The target was a lipoyl-binding domain-containing protein from Pseudomonadota.

Target sequence: MARMTLKVPKGAVSMQNGTIAEWFVAAGDTVAIGQLIYAIETEKTTLEVESPFAGIITPLAEVGQTLPVGAPVATIES

Starting minibinder sequence: SPAARGMSAAELRRRRAEARIQMAKIIEALRKDPNKSRSTVSSYRDNVMDALEIFPEDADLLQLRAFLERRIAYLERKEAEEARNGRYNQ

In silico complex, binder last:
């Protein structure tokens, strides 16, 4: 068993923060590599994030929450 | 390491075993599809870095980090080249 931590991605060079716009999956769901899992809104655009890992996802952030780049967003346990 | 302070021997063994599993999954994913996006490769690097906080002298983790960092740098150069070419053709 391994737990992977997903963090707010660095989208633009000057990006500092992003706000969770939407979750496409729920806690306890099994996700596949490449599956869309959430959208994060920045000053310039909305990024739709795909899962880099396969496994059971646990979101750590809620819709509407603003997080800095590098902050934990979810774990994926496989 | 400072991150390892306060961890029991049992916890350290568990975390090392987990790091080995994480490494194996990253390596296999890249072997199966070497054309991962920069965002995906960065997520792999982030997980390796978390493990290196606990085990900073681990040669295998250091080697994998170095590979992932080189791959990220390559992808950043490709994205910059594509953006420059797109602006020129606009």
């Amino acid at each position: 068993m391994a737990r992977m931590t997903l963090k707010v991605p660095k989208g633009a060079v000057s990006m500092q923060n992003g706000t969770i716009a939407e979750w496409f999956v729920a806690a306890g769901d099994t996700v596949a590599i490449g599956q869309l899992i959430y959208a994060i809104e920045t000053e310039k655009t909305t990024l739709e994030v795909e899962s880099p890992f396969a496994g059971i996802i646990t979101p750590l952030a809620e819709v509407g929450q603003t997080l800095p780049v590098g902050a934990p967003v979810a774990t994926i346990e496989s | 390491s400072p991150a390892a302070r306060g961890m029991s021997a049992a916890e350290l063994r568990r975390r090392r075993a987990e790091a080995r599993i994480q490494m194996a999954k990253i390596i296999e994913a890249l072997r199966k599809d070497p054309n991962k996006s920069r965002s995906t490769v960065s997520s792999y690097r982030d997980n390796v870095m978390d493990a290196l906080e606990i085990f900073p002298e681990d040669a295998d983790l250091l080697q994998l980090r170095a590979f992932l960092e080189r791959r990220i740098a390559y992808l950043e150069r490709k994205e910059a080249e594509e953006a420059r070419n797109g602006r020129y053709n606009q």

Nothing here was measured in an experiment; all structures and binding outcomes were predicted computationally.

## Round 1: K25Y and D46K

With K25Y and D46K, the binder was predicted to bind the target far less avidly. In the starting design, Lys25 on helix 1 rested against the target's Met4, and Asp46 on helix 2 against its Lys7. The variant could not be placed reliably on the target. Putting a positive charge beside Lys7 may have caused repulsion, but the bulky tyrosine could also have contributed. The starting design remained the parent sequence.

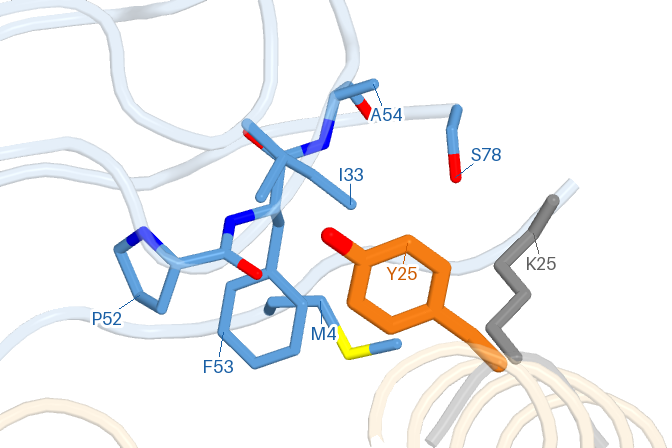
K25Y laid onto the earlier design's pose, with the old side chain gray, the new one orange, and target residues including Met4, Phe53 and Ser78 blue. Each close-up shows one of several predicted models, with close polar atoms joined by dashes; some don't hold up in repeat predictions, and the text doesn't count them.

## Round 2: Y44Q

The Y44Q mutation seemed to hurt predicted binding badly and was dropped. Tyr44, on helix 2, had lain against the target's Pro52 and Phe53 and hydrogen-bonded to the Pro52 backbone. With glutamine, no dependable bound arrangement emerged. Glutamine can form hydrogen bonds, but it probably could not replace a broad aromatic ring against this nonpolar loop.

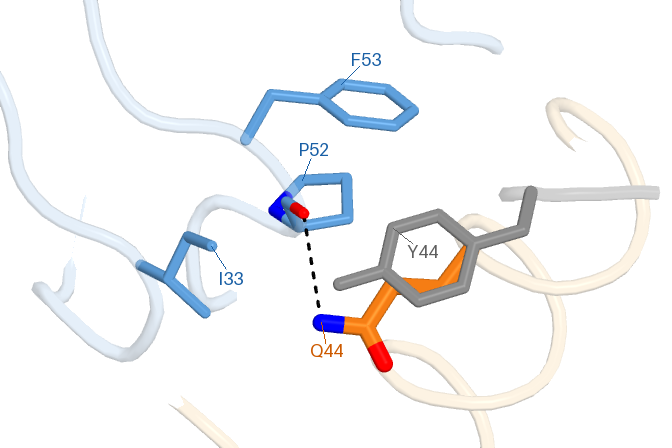
Y44Q beside target residues Ile33, Pro52 and Phe53.

## Round 3: T40S

The T40S mutation was expected to leave the binder about as able to bind as before. Thr40, on helix 2, sat against the target's Pro52, which the smaller serine only grazed. The binder's Asn47 also lost its contact with the target's Phe53. Neither loss appeared to matter much, and the parent sequence was retained.

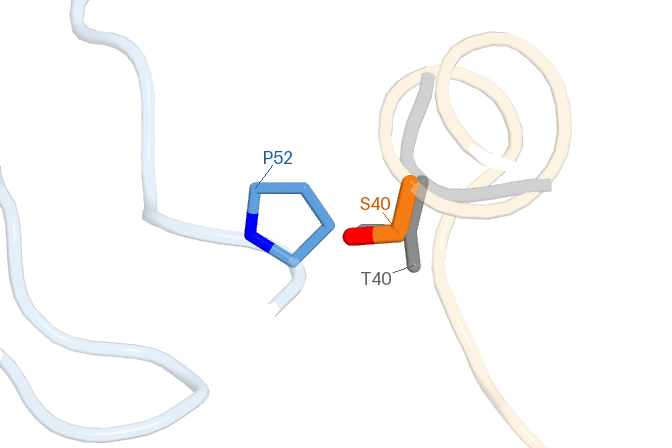
T40S next to the target's Pro52.

## Round 4: S39I

What S39I did to predicted binding, relative to the parent sequence, was improve it greatly. Ser39, on helix 2, had hardly reached the target's Pro9, whereas isoleucine settled against it. Elsewhere, the binder's Ile26 gained a contact with the target's Phe53. A branched hydrocarbon likely suited the nonpolar proline ring better than a small hydroxyl group did. S39I was carried forward.

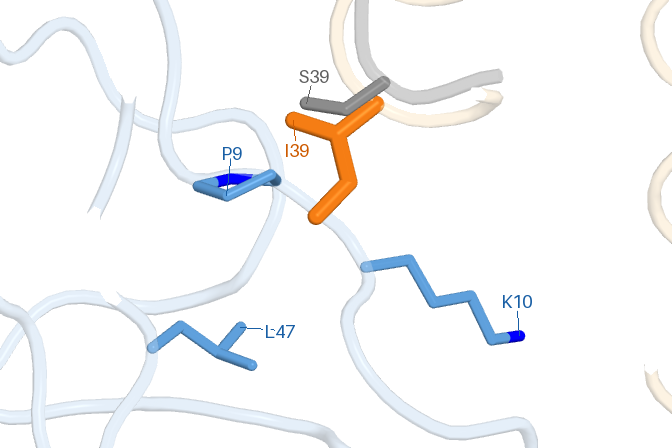
S39I with target residues Pro9, Lys10 and Leu47.

## Round 5: D46Y and N47Y

Of the two, the parent sequence and the D46Y/N47Y variant, the better predicted binder was the parent sequence, by a wide margin. On helix 2, Asp46 had contacted the target's Lys7 and Asn47 its Met4. The variant had no trustworthy placement and was discarded. Two adjacent aromatic rings may have crowded this target strand, although their separate effects were unknown.

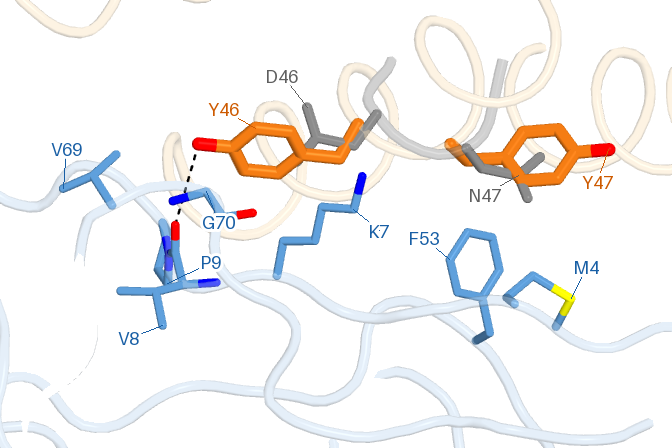
D46Y and N47Y among target residues including Met4, Lys7 and Phe53.

## Round 6: D50K

Modelling D50K suggested much poorer binding to the target. Asp50, on helix 2, had formed a salt bridge with the target's Lys7, and after the mutation no convincing complex was found. Reversing the charge presumably turned an attraction into a repulsion between two lysines. Asp50 stayed in the parent sequence.

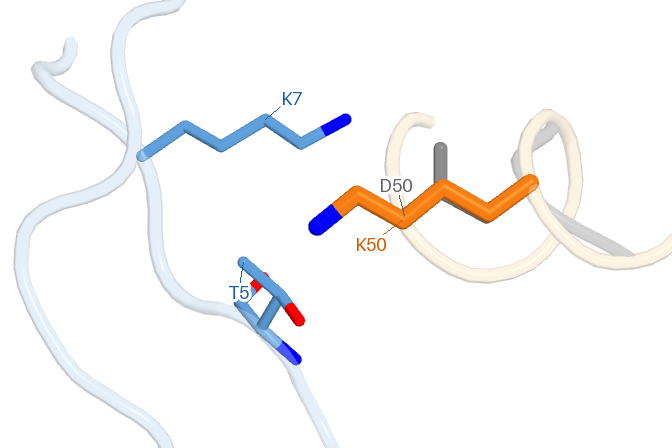
D50K laid onto the earlier design's pose, near the target's Thr5 and Lys7.

## Round 7: Y44L

With Y44L, the binder was expected to hold the target far less tightly. Leucine still touched the target's Phe53, but it lost both the packing against Pro52 and the hydrogen bond to that residue's backbone. Together with Y44Q, this suggested that neither a polar group nor a nonpolar surface was enough alone, and that tyrosine served by supplying both. The mutation was not kept.

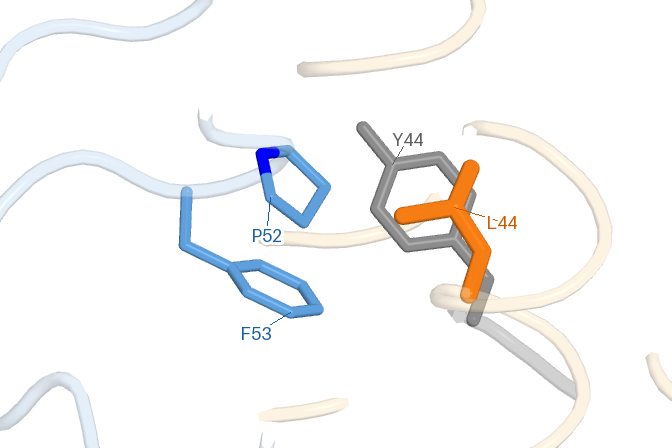
Y44L beside the target's Pro52 and Phe53.

## Round 8: E18Q

The E18Q mutation appeared to do serious harm to computed binding. Glu18, on helix 1, had rested on the target's Ala2 and hydrogen-bonded to the backbone of its Arg3. Glutamine kept the Ala2 contact but not the bond. Because the side chains are nearly the same size, the likely difference was the charged carboxylate, a stronger hydrogen-bond acceptor than an amide. Glu18 was retained.

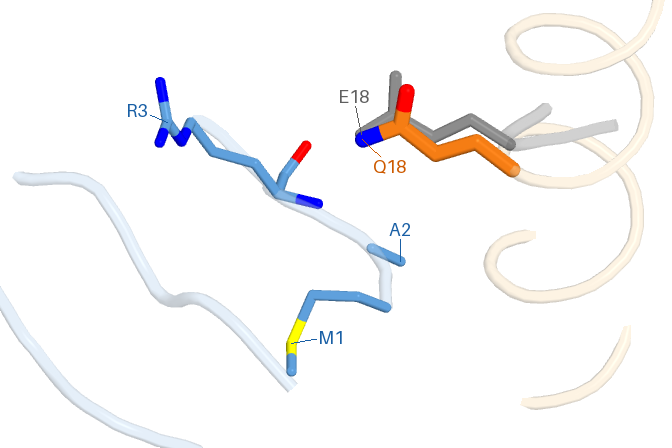
E18Q with target residues Met1, Ala2 and Arg3.

## Round 9: R14Y and K25L

Together, R14Y and K25L were predicted to leave the binder better able to bind the target. Both lay on helix 1, where position 14 made no lasting target contact as either arginine or tyrosine. In the parent sequence at this stage, Lys25 only brushed the target's Ser78, while the new leucine packed against its Met4. This nonpolar pairing offered a plausible explanation, but neither mutation was tested alone. Both entered the parent sequence.

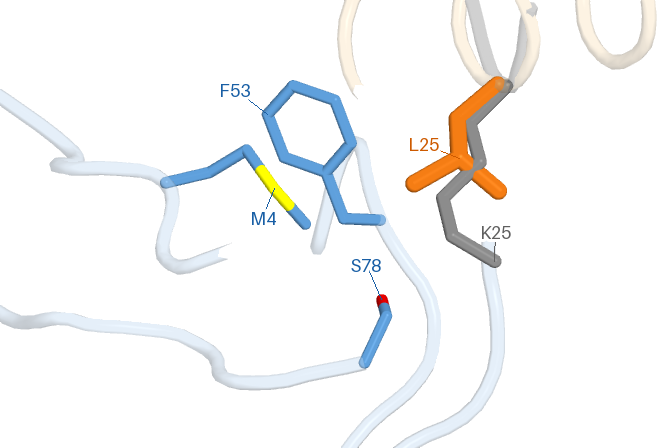
K25L near target residues Met4, Phe53 and Ser78.

## Round 10: Q22I

The computed effect of Q22I was to improve binding over the parent sequence. Gln22, on helix 1, had touched the target's Met4 and hydrogen-bonded to its Arg3 backbone. Isoleucine gave up that bond and lay against both Ala2 and Met4. The added nonpolar packing apparently outweighed the lost bond, in contrast to E18Q, where a bond was lost with nothing in return. Q22I was carried forward.

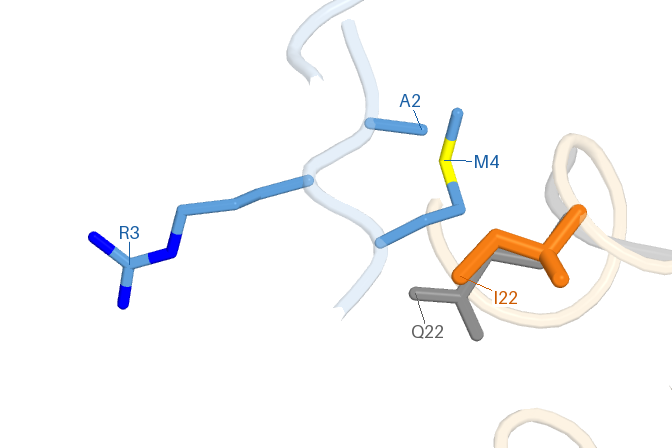
Q22I alongside the target's Ala2, Arg3 and Met4.

## Round 11: S43D and D46A

Between the parent sequence and the S43D/D46A variant, the stronger modelled binder was the parent sequence. On helix 2, Asp43 kept serine's contact with the target's Pro52, reached its Leu6 and hydrogen-bonded to its Lys7 backbone. Ala46 still touched Lys7, as aspartate had. The contacts therefore did not explain the decline. Removing a negative charge near Lys7, or partly burying one at position 43, might have been costly. Neither mutation was kept.

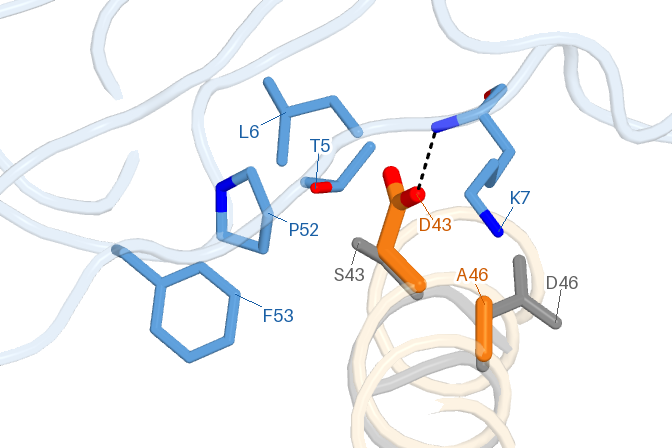
S43D and D46A with target residues including Leu6, Lys7 and Pro52.

## Round 12: I21M and S43H

Calculations on I21M with S43H suggested essentially unchanged binding. On helix 1, Met21 kept isoleucine's contact with the target's Ala2 and extended to its Met1. Where Ser43 had met only the target's Pro52, histidine also touched Leu6 and hydrogen-bonded to the Lys7 backbone. The extra contacts brought no clear benefit, perhaps because ordering a flexible methionine or stripping water from histidine offset them. The parent sequence stayed as it was.

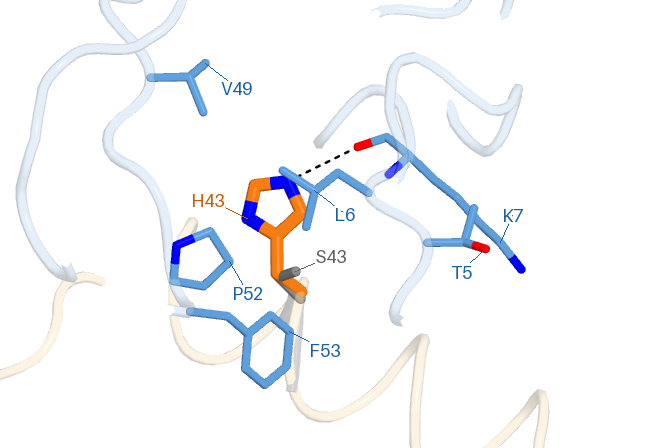
S43H among target residues including Leu6, Lys7 and Pro52.

## Round 13: I39Y and Y44L

With I39Y and Y44L, the binder was predicted to bind less avidly. Tyr39 left the target's Pro9, where isoleucine had sat, for Lys10, Gly11 and Leu47. Leu44 again kept the target's Phe53 but lost both interactions with Pro52, and the binder's Arg38 lost its hydrogen bond to the target's Gly11 backbone. Y44L had been damaging in an earlier parent sequence and could account for the decline, so the effect of I39Y remained uncertain. Both were dropped.

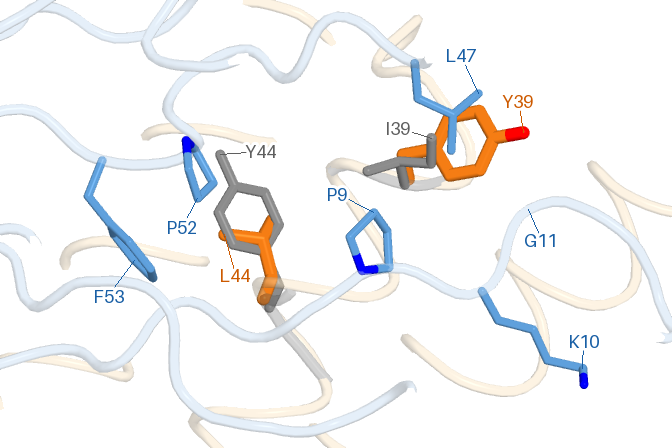
I39Y and Y44L with the target's Pro9, Lys10, Gly11, Leu47, Pro52 and Phe53.

## Round 14: Y14F and S43H

The Y14F and S43H mutations seemed to do next to nothing to predicted binding. Tyr14 had only skimmed the target's Met1, and phenylalanine made no persistent contact. His43 again kept the target's Pro52 while adding Leu6 and a hydrogen bond to the Lys7 backbone. A second neutral pairing suggested that histidine was tolerated here without adding much. Neither mutation was adopted.

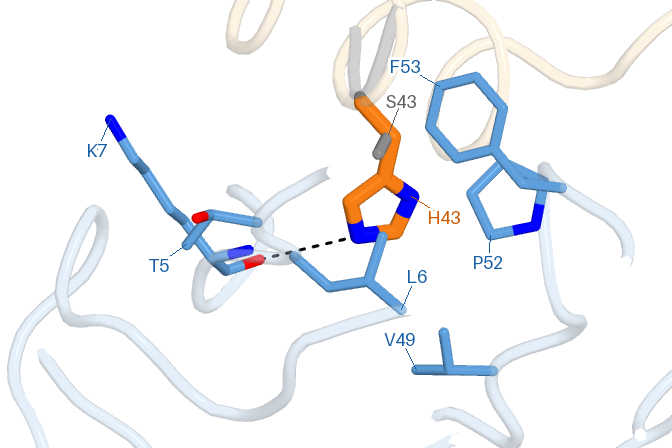
S43H near the target's Thr5, Leu6, Lys7, Val49, Pro52 and Phe53.

## Round 15: R38D

The R38D mutation was computed to leave the binder about equally able to bind. Arg38, on helix 2, had hydrogen-bonded to the backbone of the target's Lys10 and Gly11, whereas the shorter aspartate made no stable contact. Those bonds apparently contributed little, possibly because water could satisfy the loop backbone just as well. The parent sequence kept Arg38.

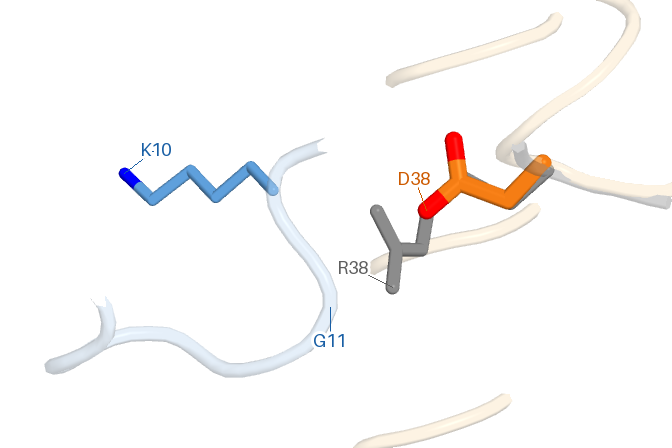
R38D beside the target's Lys10 and Gly11.

## Round 16: I39V

What I39V did to modelled binding was essentially nothing. Valine sat against the target's Pro9 just as isoleucine had, despite being one carbon smaller. This fitted the idea that position 39 benefited from a branched nonpolar side chain able to reach the proline, with some latitude in size. Ile39 was retained.

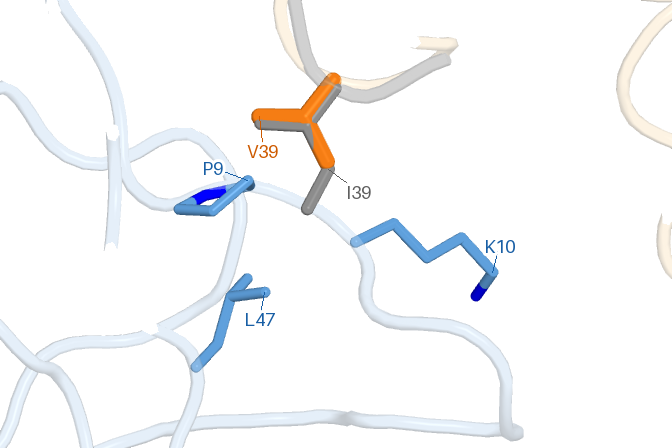
I39V with target residues Pro9, Lys10 and Leu47.

## Round 17: N47Q

Of the parent sequence and the N47Q variant, neither was clearly the better predicted binder. Like asparagine, Gln47 lay against the target's Met4 and Phe53 and hydrogen-bonded to its Thr5 backbone. The binder's Leu25 also picked up a contact with Phe53. The site seemed to accommodate a longer side chain that preserved the amide. The parent sequence was unchanged.

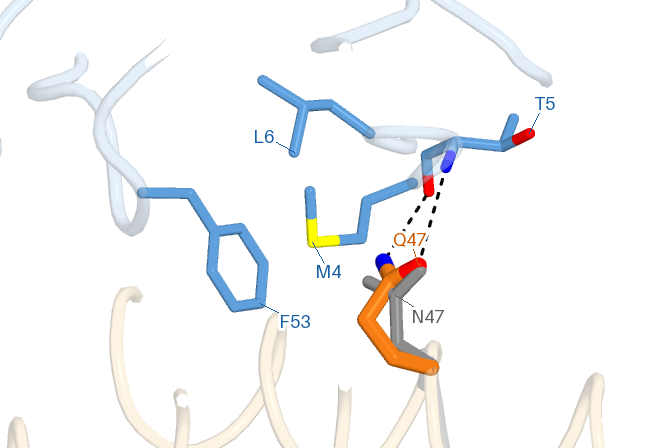
N47Q among the target's Met4, Thr5, Leu6 and Phe53.

## Round 18: R38K and N85H

Modelling R38K with N85H suggested much the same binding as before. Lys38 lost arginine's hydrogen bonds to the target's Lys10 and Gly11 backbone and made only glancing contact with Lys10. Position 85, on helix 3, had no sustained target contact with either side chain. As with R38D, the loop bonds appeared dispensable. Neither mutation was carried forward.

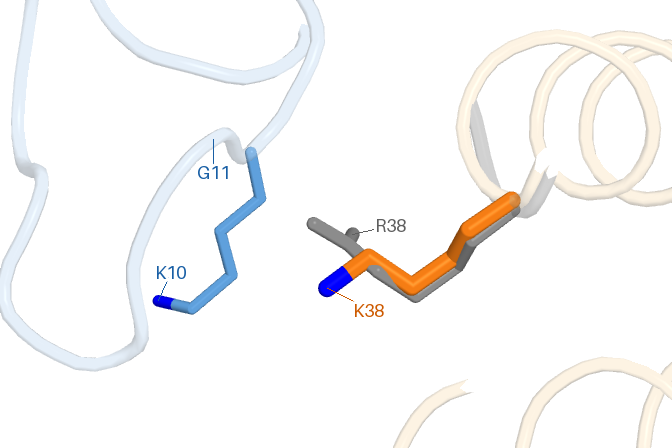
R38K next to the target's Lys10 and Gly11.

## The final design

The best design overall carried R14Y, Q22I, K25L and S39I. It was predicted to bind far better than the starting design, and its interface was modelled with confidence.

Final sequence: SPAARGMSAAELRYRRAEARIIMALIIEALRKDPNKSRITVSSYRDNVMDALEIFPEDADLLQLRAFLERRIAYLERKEAEEARNGRYNQ

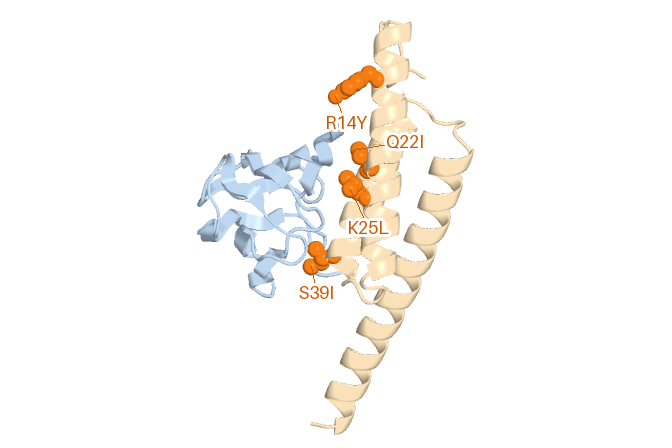
The whole final complex, with the target pale blue, the binder pale orange and the side chains that differ from the start as orange spheres.

## What the predictions favored

The predictions favored nonpolar packing from two helices, supported by a few specific polar interactions. On helix 1, Ile21, Ile22, Leu25 and Ile26 covered the target's Ala2, Met4 and Phe53, although only Ile22 had its benefit isolated. Position 18 did much better as glutamate, bonded to the target's Arg3 backbone, than as glutamine.

On helix 2, the preferred residues were isoleucine or valine at 39 against the target's Pro9, tyrosine at 44 against its Pro52 and Phe53, and aspartate at 50 paired with its Lys7. Either asparagine or glutamine at 47 supplied an amide for the target's Thr5 backbone. Binder positions 38 and 40 tolerated the substitutions tried, and extra contacts from 21 and 43 brought no predicted gain.

The clearest things to avoid were neutralizing Glu18, reversing the charge of Asp50, replacing Tyr44 with leucine or glutamine, and leaving a small polar serine at 39. Replacing Asp46, or placing tyrosine at 25 or 47, also looked risky, but that evidence came only from paired mutations.